# An antibody Fv against an AraC-type sugar-binding domain

A phenylalanine offers the one prominent aromatic ring in a site made largely of strands, with charged side chains scattered among small hydrophobic patches. The site belongs to an AraC-type arabinose-binding/dimerisation domain-containing protein from Paenibacillaceae.

Target sequence: MQTYDLNNHLESAPKHIGALMGFERTKVLQLQLRAGAFVPEHDTDADVLIIVQKGTAVFDFSGKQVELTPQTLLHMPPLEKHSVRALDEDVEMVVIRIER

Starting Fv: VH: EVQLQESGPSLVKPSQTLSLTCSVTGDSISNYLLSWIRKFPGNKLEYMGYISSRGGTGYHPSLKSRISITRDTSKNQYYLQLNSVTTEDTATYYCASLFGTVWGAGTTVTVSS VL: DIVLTQSPATLSVTPGDSVSLSCRASQSVEENLHWYQQKSHESPRLLIKYASTRESGIPSRFSGSGSGTDFTLSINSVETEDFGMYFCQQAEGRLYTFGGGTKLEIK

All structures here, and all verdicts on binding, are computed rather than measured. Binder residues carry H: or L: for the heavy or light chain, and target residues have no prefix. Numbering is sequential along each chain and follows no antibody scheme.

## H:N31Q + H:F99V

In CDR-H1, H:Asn31 rests against Lys64 and shares a backbone hydrogen bond with Gln65. In CDR-H3, H:Phe99 covers Val58, Asp60, Gln65 and Arg85. Against the starting design, this variant loses on predicted affinity and is dropped. No reliable pose emerges, so contacts cannot explain the loss.

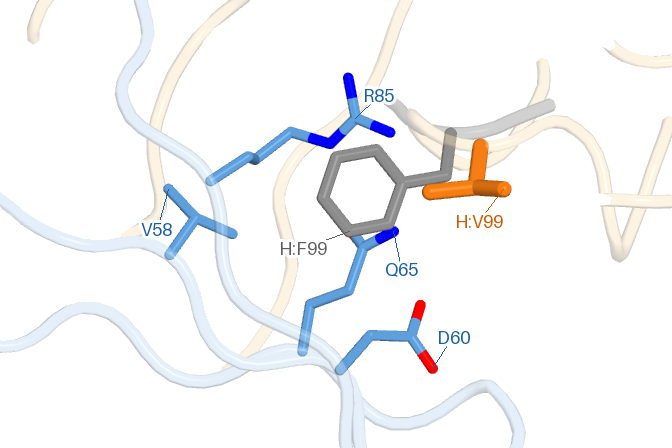
H:F99V beside Val58, Asp60, Gln65 and Arg85, with the old side chain gray, the new one orange and target residues blue. Here and below, any dashes link polar atoms that lie close in one sampled model; the description keeps to bonds found in a majority of the models.

## H:G58S + L:E92F

H:Gly58 in CDR-H2 has no lasting target contact, and L:Glu92 in CDR-L3 grazes Gly36. With these mutations, predicted binding improves, and both are kept. H:Ser58 also finds no steady partner, while L:Phe92 only brushes Ala35 and Gly36. Such faint contacts leave the gain unexplained.

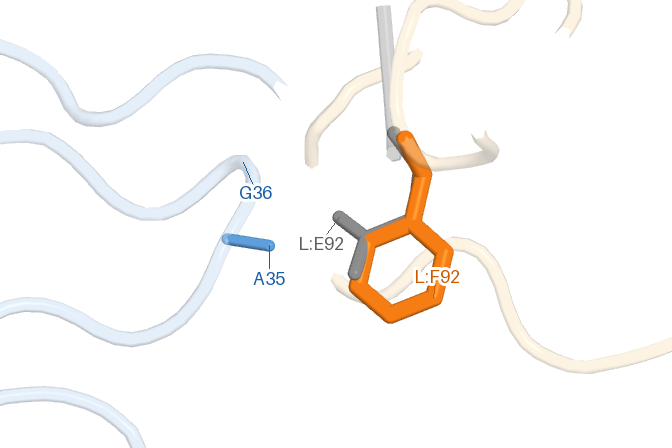
L:E92F beside Ala35 and Gly36.

## L:N32G + L:R94K

L:Asn32 in CDR-L1 lies against Gly36 and hydrogen-bonds to its backbone, while L:Arg94 in CDR-L3 leans on Asp88. The short version for this pair: likely much better binding. Both mutations carry forward.

The pose shifts. L:Gly32 skims Phe38, and L:Lys94 stays on Asp88. Elsewhere, H:Arg54 reaches Thr69, H:Thr101 meets Gly63, and L:Glu30 forms a salt bridge with Lys15. Removing the asparagine side chain may let the Fv settle differently, though neither mutation is tested alone.

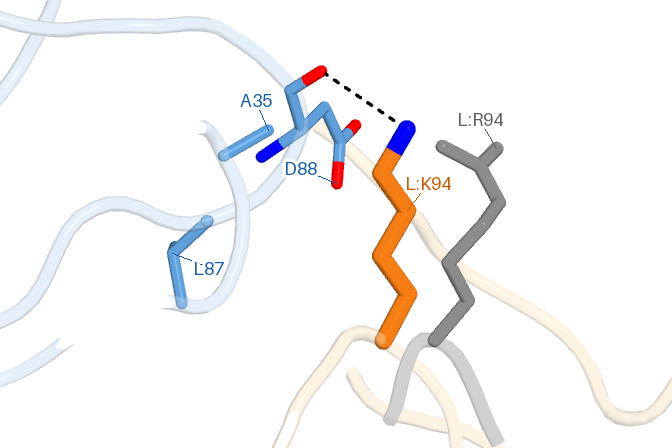
L:R94K near Ala35, Leu87 and Asp88, with the old binder laid onto the new pose.

## H:N31Q + L:G32A

Each mutation adds one carbon, at H:Asn31 on Lys64 and Gln65, and at L:Gly32 on the edge of Phe38. Owing to the pair, the modelled complex weakens greatly, and neither is kept.

H:Gln31 only grazes Gln65 and Val66, and both it and H:Leu33 lose their backbone hydrogen bonds to Gln65. L:Ala32 presses on Phe38, but L:Glu31 leaves Pro40. Added CDR-H3 packing apparently cannot repay these losses.

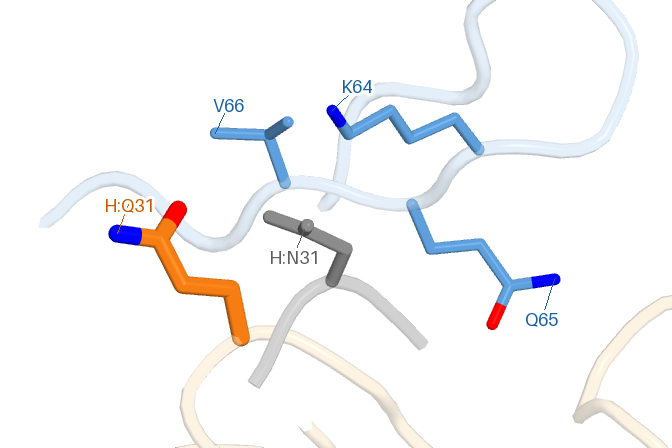
H:N31Q beside Lys64, Gln65 and Val66.

## H:Y50R + H:L98V

H:Tyr50 in CDR-H2 rests on Leu87, and H:Leu98 in CDR-H3 just reaches Gln65. Against the best design so far, the variant roughly ties on predicted affinity and is not adopted.

H:Arg50 keeps Leu87 and adds a salt bridge with Asp88. H:Val98 contacts Leu87 and makes a backbone hydrogen bond to Gln65. However, H:Asn31 lets go of Lys64 and Gln65, so gains and losses plausibly cancel.

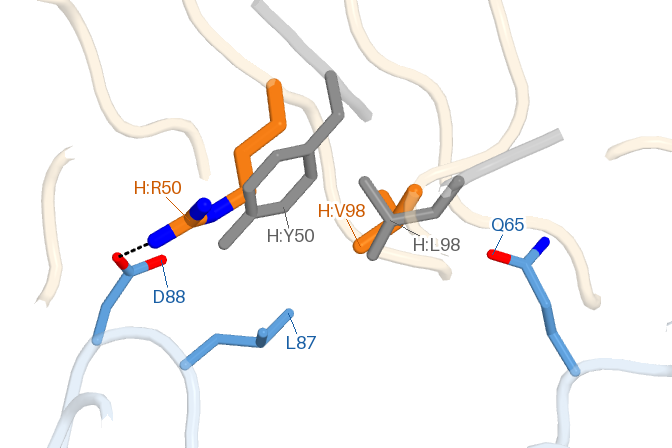
H:Y50R + H:L98V with Gln65, Leu87 and Asp88.

## H:S53L + H:F99L + L:T53Q

H:Ser53 in CDR-H2 hydrogen-bonds to Glu67, H:Phe99 now lies on Arg85, and L:Thr53 in CDR-L2 brushes Glu41. On the matter of these mutations, computed binding improves, and all three are retained.

H:Leu53 spreads along Gln65, Val66 and Glu67, keeping the backbone bond to Glu67. H:Leu99 sits against Asp60, and the longer L:Gln53 bonds to the backbone of Glu41. Nearby, H:Arg54 trades its earlier Glu67 contacts for a salt bridge, and L:Tyr96 gains a hydrogen bond to Arg85. The benefit may be shared between broader packing and new polar links.

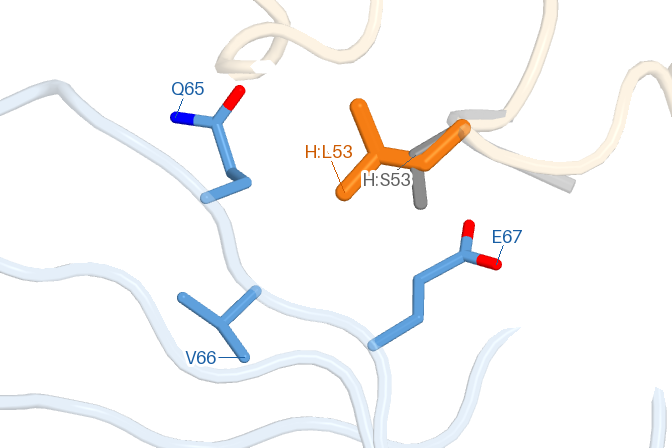
H:S53L beside Gln65, Val66 and Glu67.

## L:Q53K + L:Y96H

L:Gln53 bonds to the Glu41 backbone, and L:Tyr96 in CDR-L3 bonds to Arg85. The short version: likely much worse binding, so the variant is set aside.

L:Lys53 preserves the backbone bond and adds packing on Glu41, but the shorter L:His96 hardly reaches Arg85. L:Tyr50 also loses its bond to Arg85, and L:Lys94 leaves Asp88. Depriving the arginine of its tyrosine partners is a plausible cause.

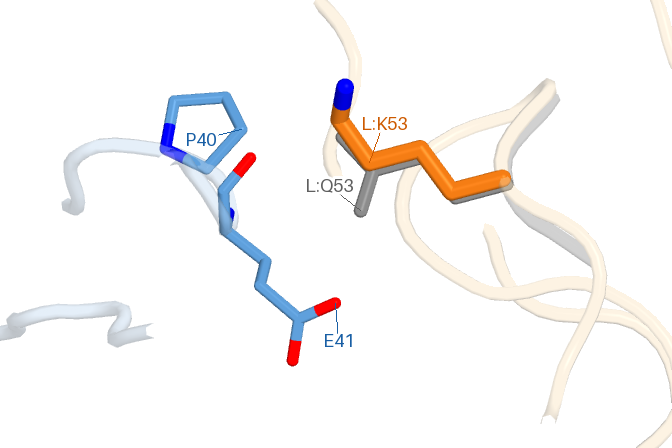
L:Q53K beside Pro40 and Glu41.

## H:S52D + H:L98I + L:Y50S

H:Ser52 in CDR-H2 grazes Glu67, and H:Leu98 grazes Arg85 and Leu87. L:Tyr50 in CDR-L2 nestles among Phe38, Pro40, Glu41 and Ser83, hydrogen-bonding to Ser83 and Arg85. Owing to these mutations, the complex is predicted to weaken sharply, and none is kept.

L:Ser50 retains only Phe38 and Pro40, H:Asp52 puts negative charge against Glu67, and H:Ile98 remains marginal. Both the missing tyrosine and charge repulsion could contribute.

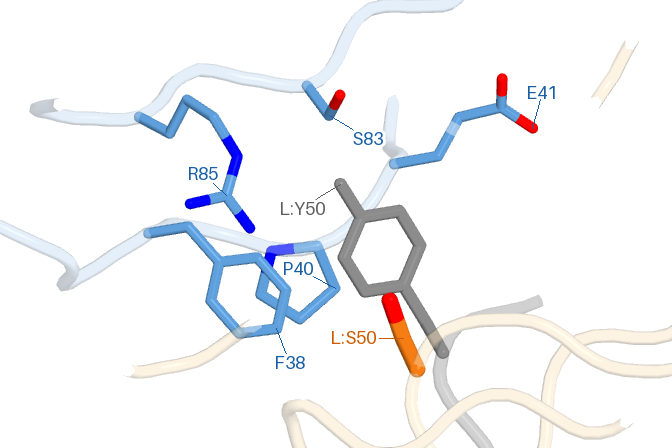
L:Y50S among Phe38, Pro40, Glu41, Ser83 and Arg85.

## H:N31R + H:Y32F

H:Asn31 and its neighbour H:Tyr32 both lie against Lys64, and the former also pairs with the Gln65 backbone. Against the best design so far, this variant loses heavily on predicted affinity and is discarded.

H:Arg31 brings positive charge close to Lys64, and H:Phe32 merely skims Gln65. The salt bridge from H:Asp27 to Lys64 disappears, as does the bond from L:Tyr96 to Arg85. Repulsion may be unsettling CDR-H1, although the lost hydroxyl could also matter.

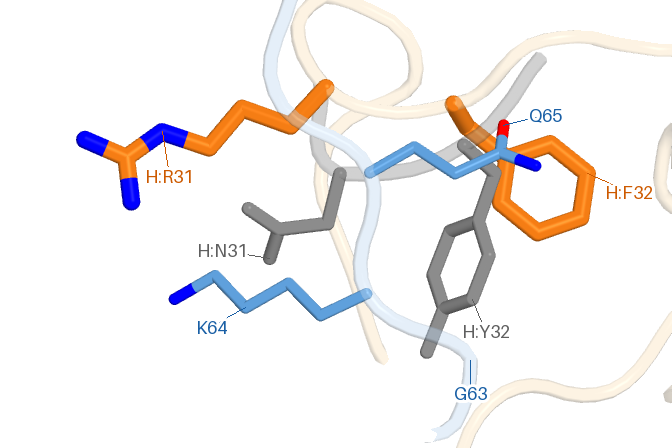
H:N31R + H:Y32F beside Gly63, Lys64 and Gln65.

## H:Y32W + L:G93E

H:Tyr32 rests on Lys64, while L:Gly93 in CDR-L3 shares a backbone hydrogen bond with Gly36. With this pair, predicted binding suffers badly, and the design stays unchanged.

H:Trp32 covers both Gly63 and Lys64, but L:Glu93 has no stable contact. H:Leu53 also slips off Gln65, and L:Glu31 off Pro40. Glycine may permit a loop shape that glutamate cannot, though the bulkier ring may share responsibility.

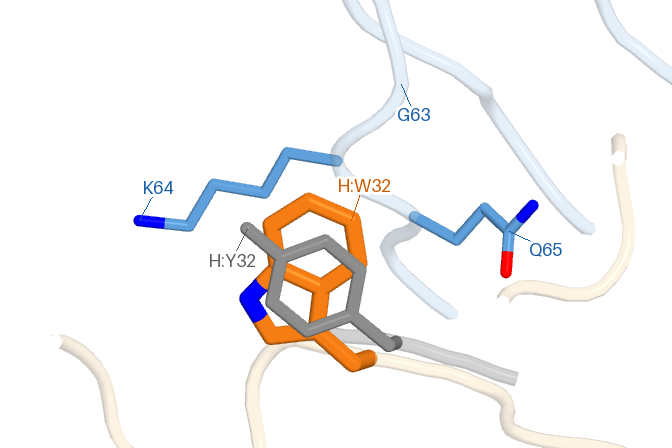
H:Y32W beside Gly63, Lys64 and Gln65.

## H:D27R + H:L98D

H:Asp27 in CDR-H1 forms a salt bridge with Lys64, and H:Leu98 lightly touches Arg85 and Leu87. The short version: likely far worse binding. Neither mutation is retained.

H:Arg27 finds no steady partner, and H:Asn31 and H:Tyr32 also come off Lys64. H:Asp98 gains a hydrogen bond to Gln65 and a salt bridge with Arg85, but sits near the like-charged Asp60. That repulsion and the release of Lys64 probably outweigh the new bonds.

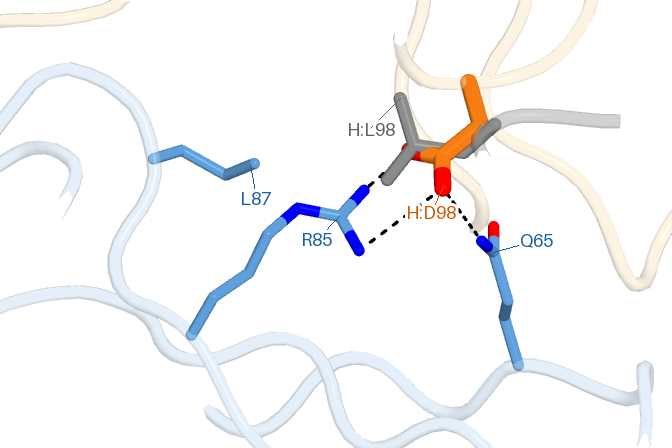
H:L98D with Gln65, Arg85 and Leu87.

## L:E31D + L:G32N

In CDR-L1, L:Glu31 lies on Pro40 and L:Gly32 skims Phe38. The mutations shorten the first and restore the starting asparagine at the second. Owing to the pair, the modelled complex weakens greatly, and both are dropped.

The pose is too uncertain to assign contacts. The result fits a preference for glycine at L:32 without separating it from the effect of the shorter acid.

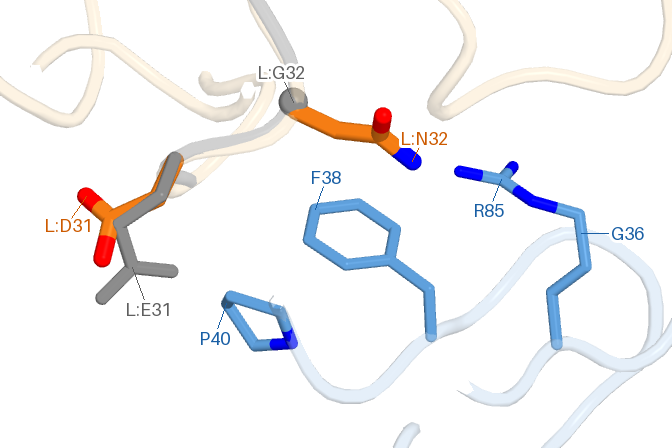
L:E31D + L:G32N near Gly36, Phe38, Pro40 and Arg85, with the variant laid onto the earlier design's pose.

## H:L53P + L:K94Q

H:Leu53 runs along Gln65, Val66 and Glu67, and L:Lys94 leans on Asp88. Against the best design so far, the variant about ties on computed affinity and is not taken up.

H:Pro53 still contacts Gln65 and Glu67 but loses the backbone bond to Glu67. H:Ser52 and H:Arg54 gain hydrogen bonds to that glutamate, perhaps compensating, although its salt bridge is lost. L:Gln94 touches Ala35 and Asp88, suggesting that positive charge is dispensable there.

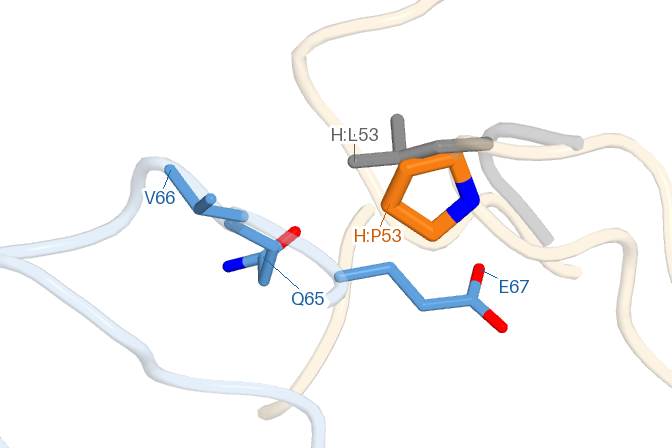
H:L53P beside Gln65, Val66 and Glu67.

## H:L98T + L:E31L

H:Leu98 brushes Arg85 and Leu87, and L:Glu31 rests on Pro40. On the matter of this pair, predicted binding suffers severely, and the variant is set aside.

H:Thr98 makes no lasting contact, while L:Leu31 stays on Pro40. These local changes explain little. The cost may be indirect, since hydrogen bonds vanish between H:Leu53 and Glu67 and between L:Tyr50 and Arg85.

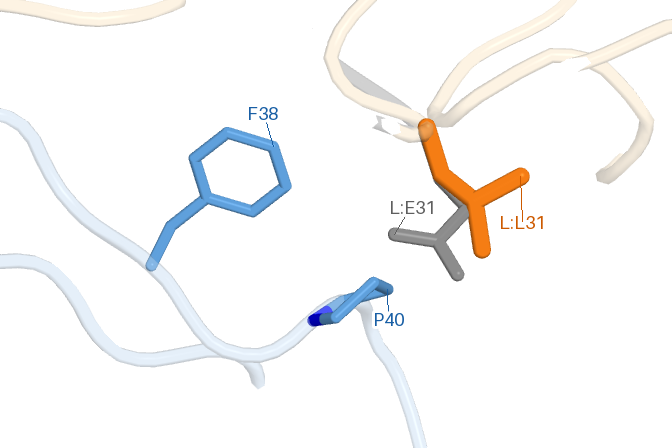
L:E31L beside Phe38 and Pro40.

## H:L99R + L:K49R

H:Leu99 sits against Asp60, and the framework residue L:Lys49 forms a salt bridge with Glu41. The short version: likely much worse binding, so neither mutation is kept.

Both new arginines pair with Asp60, and H:Arg99 also touches Gly63. The Glu41 bridge is gone, H:Asn31 and H:Tyr32 leave Lys64, and H:Asn31 loses its bond to Gln65. Two large cations converging on one acid may displace CDR-H1.

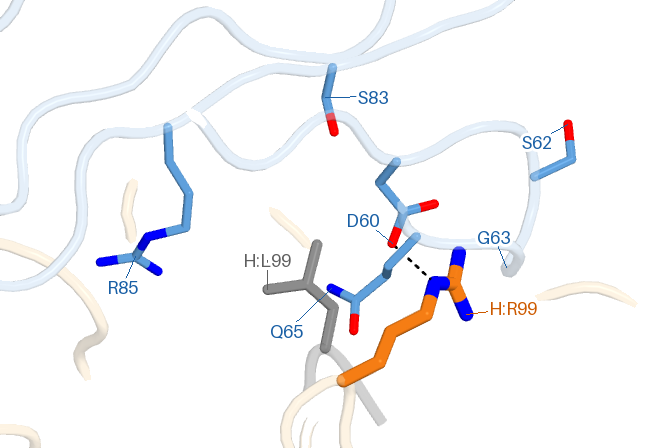
H:L99R with Asp60, Gly63, Gln65 and Arg85.

## The final design

The best design overall carries H:S53L + H:G58S + H:F99L + L:N32G + L:T53Q + L:E92F + L:R94K. It is predicted to bind far better than the starting Fv, and its interface is modelled with confidence.

Final Fv: VH: EVQLQESGPSLVKPSQTLSLTCSVTGDSISNYLLSWIRKFPGNKLEYMGYISLRGGTSYHPSLKSRISITRDTSKNQYYLQLNSVTTEDTATYYCASLLGTVWGAGTTVTVSS VL: DIVLTQSPATLSVTPGDSVSLSCRASQSVEEGLHWYQQKSHESPRLLIKYASQRESGIPSRFSGSGSGTDFTLSINSVETEDFGMYFCQQAFGKLYTFGGGTKLEIK

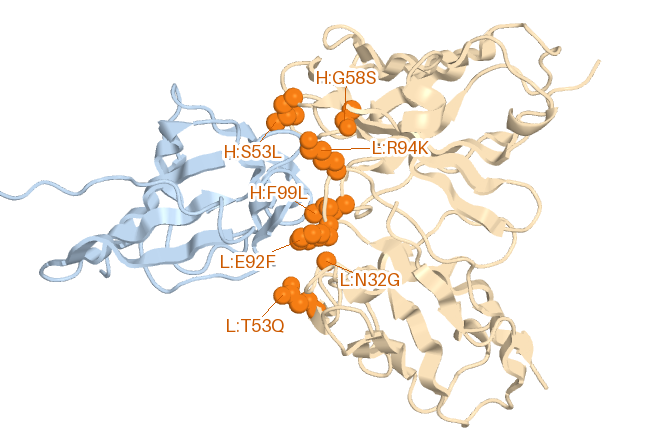
The whole final complex, with the target pale blue, the binder pale orange and side chains that differ from the start as orange spheres.

## What this target wants from a binder

Because the mutations come in groups, preferences at single positions are inferences. On the heavy chain, the predictions favor an acid at H:27, asparagine at H:31 and tyrosine at H:32, all gathered around Lys64. Backbone hydrogen bonds follow the same strand through Gln65 and Glu67, supported by H:Leu33, a nonpolar side chain at H:53 and H:Arg54. Leucine serves at H:98 and H:99.

On the light chain, they favor tyrosines at L:50 and L:96, whose hydroxyls can reach Arg85. L:Tyr50 and L:Phe92 give Phe38 aromatic company in the final model, while L:Lys49 and L:Gln53 hold Glu41. Glutamates at L:30 and L:31 meet Lys15 and Pro40, respectively. Glycine is favored at L:32, beside Phe38, and at L:93, where the backbone pairs with Gly36.

The predictions disfavor enlarging those glycines, shortening those tyrosines, or placing like charges beside Lys64, Glu67 or Asp60. They also give no reason to pursue a new salt bridge at the expense of the CDR-H1 contacts with Lys64 and Gln65.